# An antibody Fv against a bacterial HxlR-type protein

The surface this binder covers is a stretch of helices and adjoining loops, where hydrophobic and aromatic side chains mix with charged and polar ones. It belongs to a bacterial protein containing an HxlR-type helix-turn-helix domain. All structures and binding outcomes here are computed predictions, not measurements.

Target sequence: MSNKLLLKNSNIVSLRSKCPLSCALDILGDKWSLLIIRDMLHFKKKTFKDFFASDENIASNILSSRLKRLEKFGIISKTKLRNNKKTNIYRLTSTGLELIPAILELSKWGYKNVKALNSKKLDFLATNSSKEKIMENLKHAYLNAVK

Starting Fv: VH: EVQLQESGPSLVKPSQTLSLTCSVTGDFVDGDPWSWIRKFPGNKLEYMGYIGPFYFIYYHPSLKSRISITRDTSKNQYYLQLNSVTTEDTATYYCARYNLDYWGQGTSVTVSS VL: DIVLTQSPATLSVTPGDSVSLSCRASQSVSDNLHWYQQKSHESPRLLIKYADELESGIPSRFSGSGSGTDFTLSINSVETEDFGMYFCQQRRRSPITFGGGTKLEIK

Backbone model:
């Protein structure tokens, strides 16, 4: 049987256990959810069309499903501009922005441990700045881009 | 307001390394991906690559063995290094933000003996 | 690589004419096709994103259309300031590629 919890918008999800990591994976534990958040943070992507243009080649139905799930759990929000009611604009919430450190650490692990399949031979420029400064600059750049 | 400006030599000899600097104001070089693009004689544009946050770097496959893009967050600059240049690398070089909404003015580089 | 073929290579017009510039992709780019203008001695300027979305600050005489492999940039009533090079660009798949350009020149 699954545990249930109420999230901010009265959403209910089945939880496999009470372990916090397991709970996070019940929400984020697929090939796409963290990449969508990466693309919002790194590339300032805002629209379905933006996200669809990923190098990982996400299928449109999967992208739609993952954006809906991320919104349902309050990690992203969507709006429409008054003069452009056709296009949804997605933004990270404050809850979503709390994932910056996790995405950074997972990226560092991947760079170090999966070199044969990534941009090997590239030095990390992060050695010129503290991790905290990099995260704050990224957050600041994101917030400026979505004003 | 975001501003970018390229700097570096205008003439480089064949087989040498081309080194260019892009100075950025109004934004952070580690907060966005930052690109290098070049325009050849005859108006052909080539997207050379970018350096992004979270250790993401992209290089055009045709340049992968010769290109390096790096940055220095303390100076808010990023750099292009292109090794073993030939006359076919003669072009105007631009730095630009990833979404290509802000561009530098461009710097003309000639590769000649 | 996705090849973008622009036609015509050169288009000679008189101010006041309306024109269309073509960009054809070697495979579908959905609507992830963007248009840039580059005037003599200037950097490229973004005009249209995602095939038909006019960039802020660009005059409404510019418009874009198309999806998949066939795209068009239209200029209603060309003004003297519009002469220059026009490039299409796709960002659907790496590598990011540009078209060969169309030169819009005075007749």
């Amino acid at each position: 049987m699954s545990n249930k919890l109420l999230l901010k918008n009265s959403n209910i999800v089945s939880l496999r256990s009470k372990c916090p990591l397991s709970c996070a994976l019940d929400i984020l534990g697929d090939k796409w959810s963290l990449l969508i958040i990466r693309d919002m943070l790194h590339f300032k992507k805002k629209t379905f069309k933006d996200f669809f243009a990923s190098d990982e080649n996400i299928a449109s139905n999967i992208l739609s499903s993952r954006l809906k799930r991320l919104e349902k759990f309050g990690i992203i929000s969507k709006t429409k501009l008054r003069n452009n009611k056709k296009t949804n604009i997605y933004r990270l919430t404050s809850t979503g922005l709390e994932l910056i450190p996790a995405i950074l650490e997972l990226s560092k692990w991947g760079y170090k441990n999966v070199k044969a399949l990534n941009s090997k031979k590239l030095d990390f420029l992060a050695t010129n700045s503290s991790k905290e400064k990099i995260m704050e600059n990224l957050k600041h750049a994101y917030l400026n881009a979505v004003k | 307001e975001v501003q970018l400006q390229e700097s570096g030599p205008s003439l480089v000899k064949p087989s040498q390394t081309l080194s260019l600097t892009c100075s950025v104001t109004g934004d952070f070089v580690d907060g966005d991906p930052w690109s290098w693009i070049r325009k050849f004689p005859g108006n052909k544009l080539e997207y050379m690559g970018y350096i992004g946050p979270f250790y993401f770097i992209y290089y055009h496959p045709s340049l992968k063995s010769r290109i390096s893009i790096t940055r220095d967050t303390s100076k808010n600059q990023y750099y292009l290094q292109l090794n073993s240049v030939t006359t076919e690398d003669t072009a105007t070089y631009y730095c630009a933000r990833y979404n290509l909404d802000y561009w530098g003015q461009g710097t003309s580089v000639t590769v000649s003996s | 690589d996705i090849v973008l073929t622009q036609s015509p290579a050169t288009l000679s017009v008189t101010p006041g004419d309306s024109v269309s510039l073509s960009c054809r992709a070697s495979q579908s780019v959905s609507d992830n096709l963007h248009w840039y203008q580059q005037k003599s001695h200037e950097s490229p300027r973004l005009l249209i994103k995602y095939a038909d979305e006019l960039e802020s600050g660009i005059p409404s005489r510019f418009s874009g259309s198309g999806s998949g492999t066939d795209f068009t940039l239209s200029i209603n009533s060309v003004e003297t300031e519009d002469f220059g090079m026009y490039f299409c660009q796709q960002r659907r798949r790496s590598p990011i590629t540009f078209g060969g350009g169309t030169k819009l020149e005075i007749k």

HC and LC denote the binder's heavy and light chains, each numbered sequentially rather than by an antibody scheme. Each trial mutates the baseline, the best design so far, and is compared with it.

## The heavy-chain loops and the light-chain edge

Q: Does HC D32E weaken or strengthen predicted binding?

A: Neither; it holds steady, and the baseline stays. In CDR-H1, HC D32 forms a salt bridge with target K44. Glutamate keeps the charge but is one carbon longer, and it merely rests against the lysine. The salt bridge therefore seems dispensable.

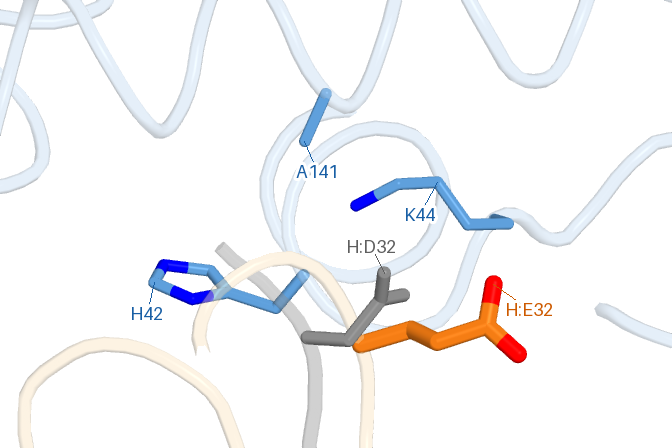
HC D32E near target H42, K44 and A141, with the old side chain gray, the new one orange and target residues blue. In every panel, a dashed line is a polar contact in that particular model; the text counts only contacts that most of the models share.

Q: Consider HC Y50L. Does it raise, lower or preserve predicted binding?

A: It preserves it, and the tyrosine stays. This CDR-H2 position lies against target F43, and leucine maintains that contact. A sizeable hydrophobic side chain appears sufficient, even without a ring or hydroxyl.

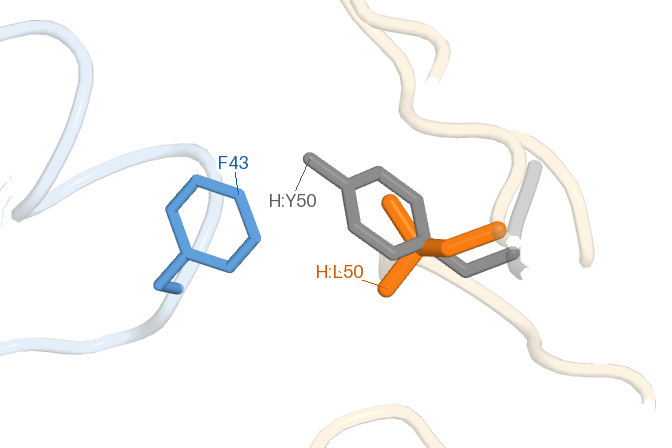
HC Y50L beside target F43.

Q: Would HC P53R strengthen the modelled grip on the target?

A: No, it weakens the predicted grip and is dropped. HC P53, in CDR-H2, nestles against target H42 and L138. The arginine variant has no reliable pose, so its contacts are unknown. A long, charged side chain probably fits poorly in this partly hydrophobic spot, and losing proline may also loosen the loop.

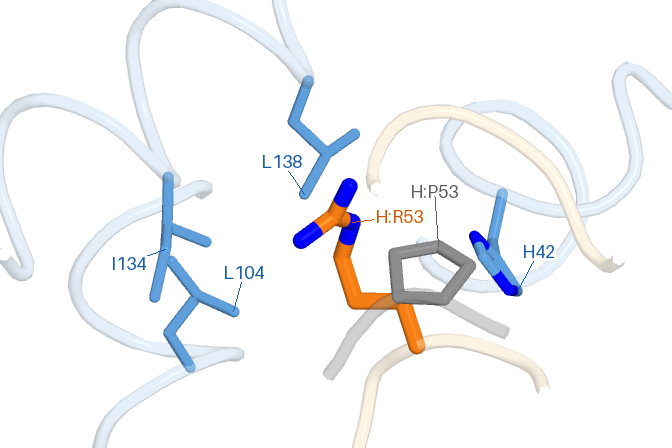
HC P53R among target H42, L104, I134 and L138.

Q: Does LC S30N look likely to improve, impair or maintain predicted binding?

A: It likely maintains it, so the baseline is unchanged. Serine and asparagine at this CDR-L1 position both just graze target F52. Exchanging small polar residues at the rim seems to matter little.

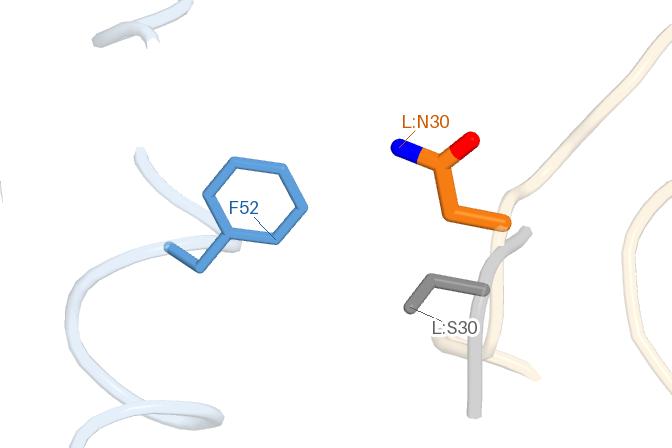
LC S30N near target F52.

## CDR-H1, CDR-H2 and CDR-L3

Q: Rank HC F28L/D32V/I57N against the baseline: which is predicted to bind more strongly?

A: The baseline, by a wide margin, and it stays. In CDR-H1, HC F28 lies against target N137 and H140, while HC D32 pairs with target K44. In CDR-H2, HC I57 touches target L122. The mutations remove a ring, a polar partner for lysine and a hydrophobic side chain. With no trustworthy pose for the variant, we cannot apportion the loss.

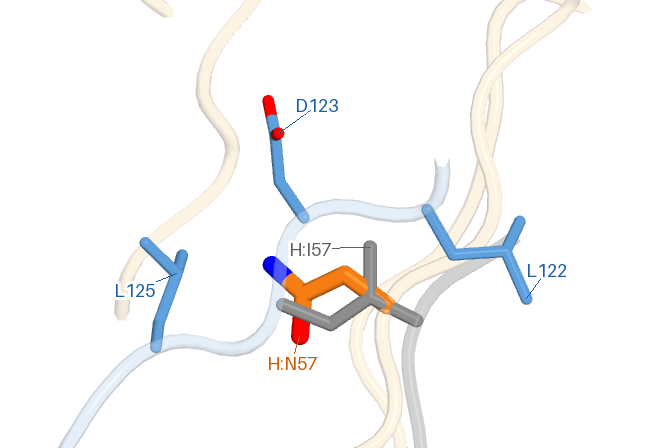
HC I57N near target L122, D123 and L125.

Q: Does HC F54K with LC R92I/R93F weaken or strengthen predicted binding?

A: It weakens it greatly and is discarded. HC F54, in CDR-H2, sits against target L104 and L138, an awkward place for lysine's charge. In CDR-L3, both arginines hydrogen-bond to target N57, and LC R92 also bonds to the backbone of target F52. Isoleucine and phenylalanine side chains cannot do this. Either chain could be responsible, and the variant's placement is too uncertain to tell.

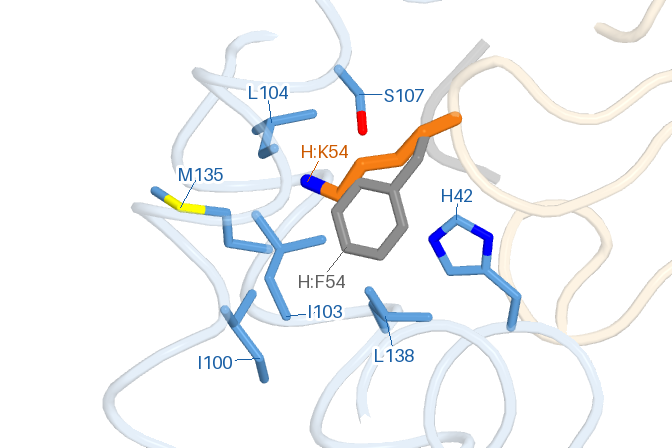
HC F54K, overlaid on the baseline's pose, among target H42, I103, L104 and L138.

Q: Consider HC G31F/Y50W/F56V. Does it raise, lower or preserve predicted binding?

A: It lowers it sharply, and none of it is kept. HC G31, in CDR-H1, hydrogen-bonds through its backbone to target K44. In CDR-H2, HC Y50 meets target F43, and HC F56 meets target R38 and H42. Two positions grow while the third shrinks. Crowding is plausible, but no dependable pose emerges and no mutation is isolated.

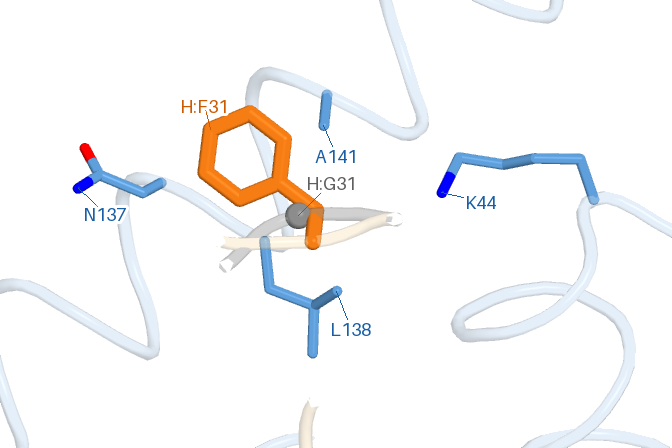
HC G31F near target K44, N137, L138 and A141.

## Around target K44 and L104

Q: Would HC D32N strengthen the modelled grip?

A: Yes, predicted binding strengthens, and this becomes the baseline. Asparagine is about the size of aspartate but neutral, and it replaces the salt bridge to target K44 with a hydrogen bond. Elsewhere, HC Y55 reaches target L122, HC S74 hydrogen-bonds to target N128, and LC D52 pairs with target K85. Together with the glutamate result, this suggests that a short polar group suits the site and a charge is unnecessary.

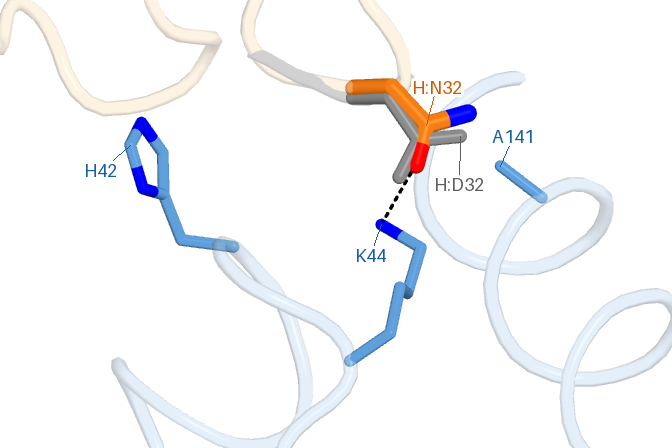
HC D32N near target H42, K44 and A141.

Q: Is HC Y50V/F54H/Y55W expected to improve, impair or maintain binding?

A: It likely impairs it severely, so the baseline stands. All three mutations are in CDR-H2. Valine at HC 50 loses the contact with target F43. The more polar histidine at HC 54 keeps target L104 and L138 and adds I134, but gives up L41, H42 and I103. Tryptophan at HC 55 loses tyrosine's hydrogen bond to the backbone of target F124. Thinner hydrophobic packing may explain the drop, though this trial alone cannot separate the causes.

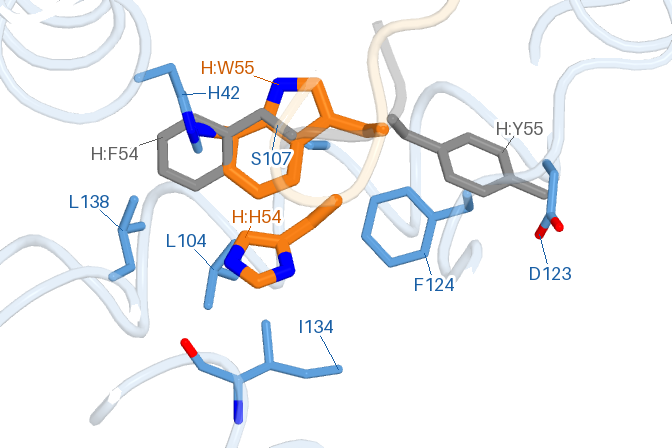
HC Y55W and F54H among target H42, L104, S107, F124 and L138.

Q: Rank HC Y55W alone against the baseline: which is predicted to bind more strongly?

A: Neither; they look equivalent, and tyrosine remains. Tyrosine touches target Y111, L122, D123 and F124, whereas tryptophan lies against target S107 and F124 without the backbone hydrogen bond. Either aromatic seems acceptable. The preceding loss thus points toward HC Y50V, HC F54H or the combination.

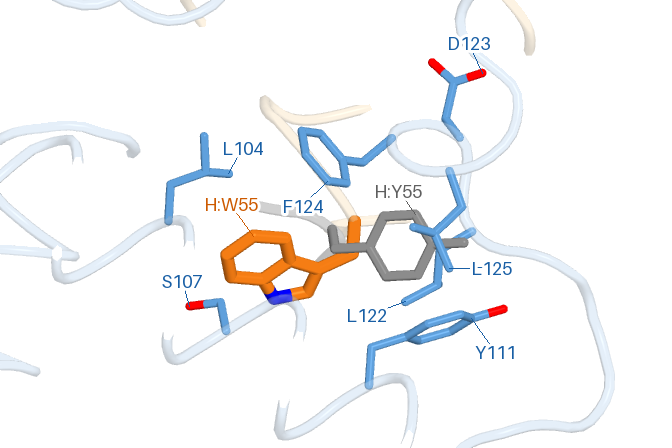
HC Y55W among target S107, Y111, L122 and F124.

## The target F43 patch and its surroundings

Q: Does HC G31A/F56S with LC N32S weaken or strengthen predicted binding?

A: It strengthens it, and all three mutations enter the baseline. Alanine at HC 31 keeps the backbone hydrogen bond to target K44 and adds packing against target N137. Serine at HC 56 gives up phenylalanine's contacts with target R38 and H42, only brushing F43 and F124. LC 32, in CDR-L1, skims target A53 before and after. Alanine's methyl group may fill a small gap, or removing the ring may ease the fit; no mutation can be credited alone.

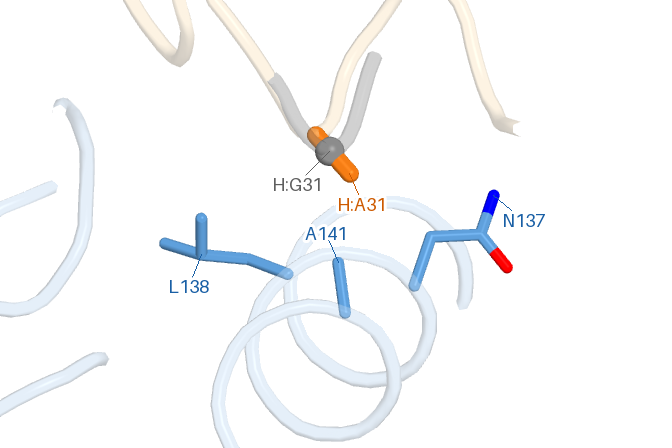
HC G31A beside target N137, L138 and A141.

Q: Consider LC S94L. Does it raise, lower or preserve predicted binding?

A: It preserves it and is not carried forward. This CDR-L3 serine hydrogen-bonds to target D55, whereas leucine can only lean against it. HC Y50 gains a hydrogen bond to the same aspartate, which may compensate.

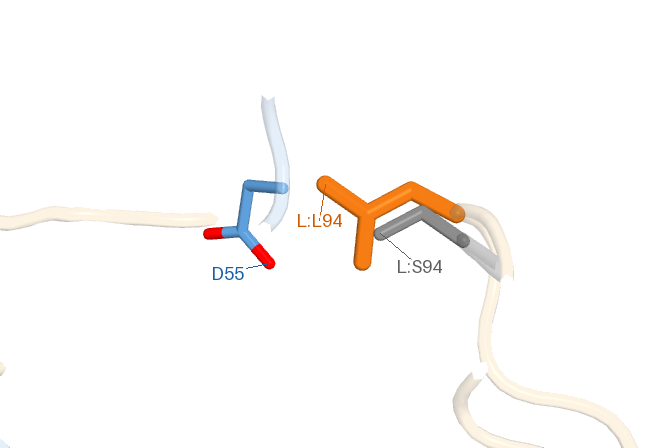
LC S94L beside target D55.

Q: Would HC Y50S strengthen the modelled grip?

A: No, the predicted grip weakens, so tyrosine is retained. Serine makes no lasting contact with the target, abandoning target F43. Leucine reached that ring and was tolerated, while valine did not reach it. The position seems to need both hydrophobic bulk and length.

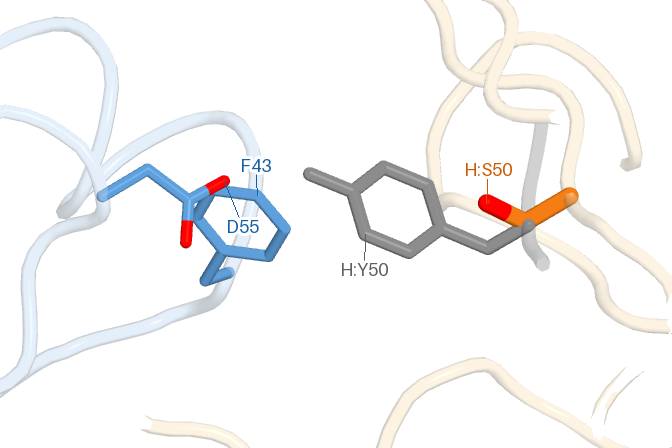
HC Y50S near target F43 and D55.

Q: Is HC S56M expected to improve, impair or maintain binding?

A: It likely improves it, and methionine joins the baseline. Where serine hardly met the target, methionine settles against target R38, H42 and F43. Nearby, HC Y50 gains target H42 and HC F54 gains target L41, although a few contacts disappear, including the salt bridge from LC D31 to target K49. A flexible hydrophobic chain probably fills space that serine left empty. It is never compared directly with the original phenylalanine.

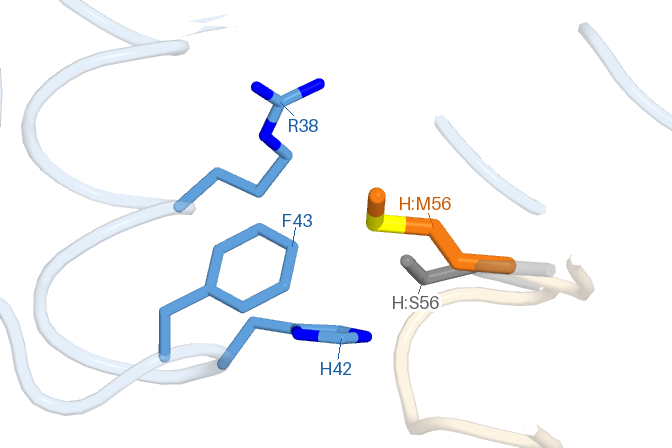
HC S56M against target R38, H42 and F43.

## CDR-L1 and the heavy-chain loops

Q: Rank LC S30P against the baseline: which is predicted to bind more strongly?

A: Neither; they appear level, and serine stays. Neither residue holds a steady contact with the target, and the loop apparently accommodates proline's restricted backbone.

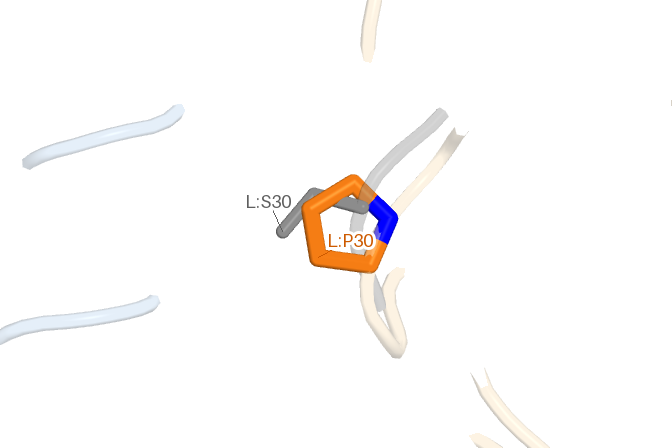
LC S30P, with no target residue close enough to be drawn.

Q: Does LC D31S weaken or strengthen predicted binding?

A: Neither; it is steady, and the baseline is kept. This CDR-L1 aspartate has already lost its salt bridge and only grazes target K49, as does serine. Its charge seems to contribute little.

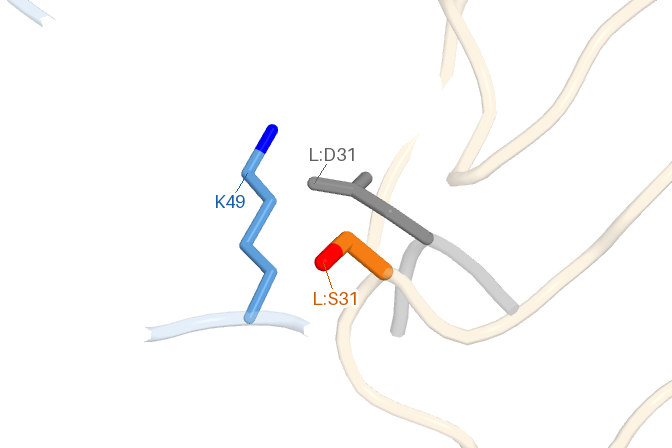
LC D31S near target K49.

Q: Consider HC D30E/P53V/Y55R. Does it raise, lower or preserve predicted binding?

A: It lowers it substantially and is set aside. Glutamate at HC 30, in CDR-H1, keeps the hydrogen bond to target N137. Valine at HC 53 keeps target H42 and L138 and adds a backbone hydrogen bond to H42. Arginine at HC 55 leaves target S107, K108 and L125, retains Y111, and bonds to the backbone of D123 and F124. Some neighboring packing is lost, but the contacts do not readily explain so large a drop. Losing proline's rigidity or introducing a charge could each contribute.

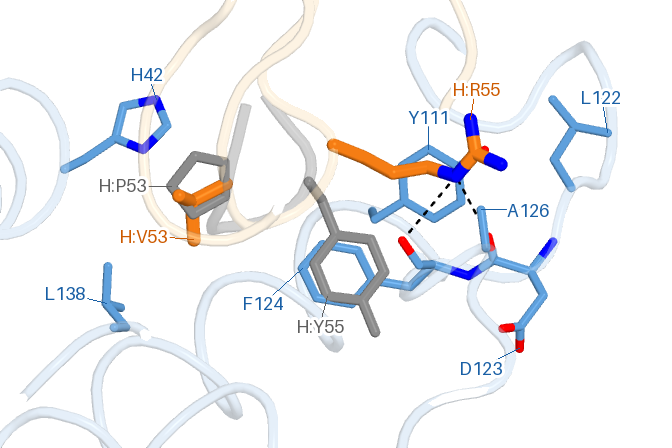
HC Y55R and P53V near target H42, Y111, D123, F124 and L138.

## What this target wants from a binder

The best design carries HC G31A/D32N/F56M and LC N32S. It is predicted to bind far better than the starting Fv, with a confidently modelled interface.

Final Fv: VH: EVQLQESGPSLVKPSQTLSLTCSVTGDFVDANPWSWIRKFPGNKLEYMGYIGPFYMIYYHPSLKSRISITRDTSKNQYYLQLNSVTTEDTATYYCARYNLDYWGQGTSVTVSS VL: DIVLTQSPATLSVTPGDSVSLSCRASQSVSDSLHWYQQKSHESPRLLIKYADELESGIPSRFSGSGSGTDFTLSINSVETEDFGMYFCQQRRRSPITFGGGTKLEIK

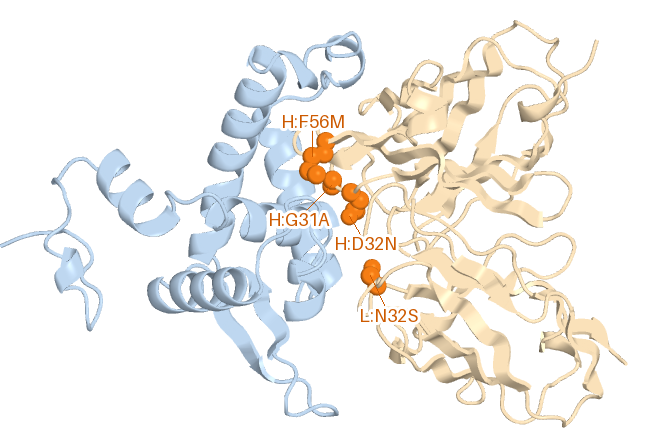
The whole final complex, with the target pale blue, the binder pale orange and side chains that differ from the start as orange spheres.

The predictions favor a largely hydrophobic CDR-H2 against the target's helices. HC 50 needs enough reach for target F43, as tyrosine or leucine provides. Methionine suits HC 56, beside target R38, H42 and F43, and either tyrosine or tryptophan serves at HC 55. HC P53 and F54 are best kept against target H42 and L138, although F54 was only ever changed in combination.

In CDR-H1, the predictions favor neutral asparagine at HC 32 to hydrogen-bond with target K44. They also support a small residue at HC 31, with the caveat that alanine arrived alongside other mutations. On the light chain, LC Y50 and R93 hydrogen-bond to target D50 and N57 in the final model, while LC 30, 31 and 94 tolerate the substitutions tried.

The predictions argue against a short side chain at HC 50 and arginine at HC 53. Positive charge at HC 54 or 55 and a large ring at HC 31 are also suspect, though that evidence comes only from combined mutations.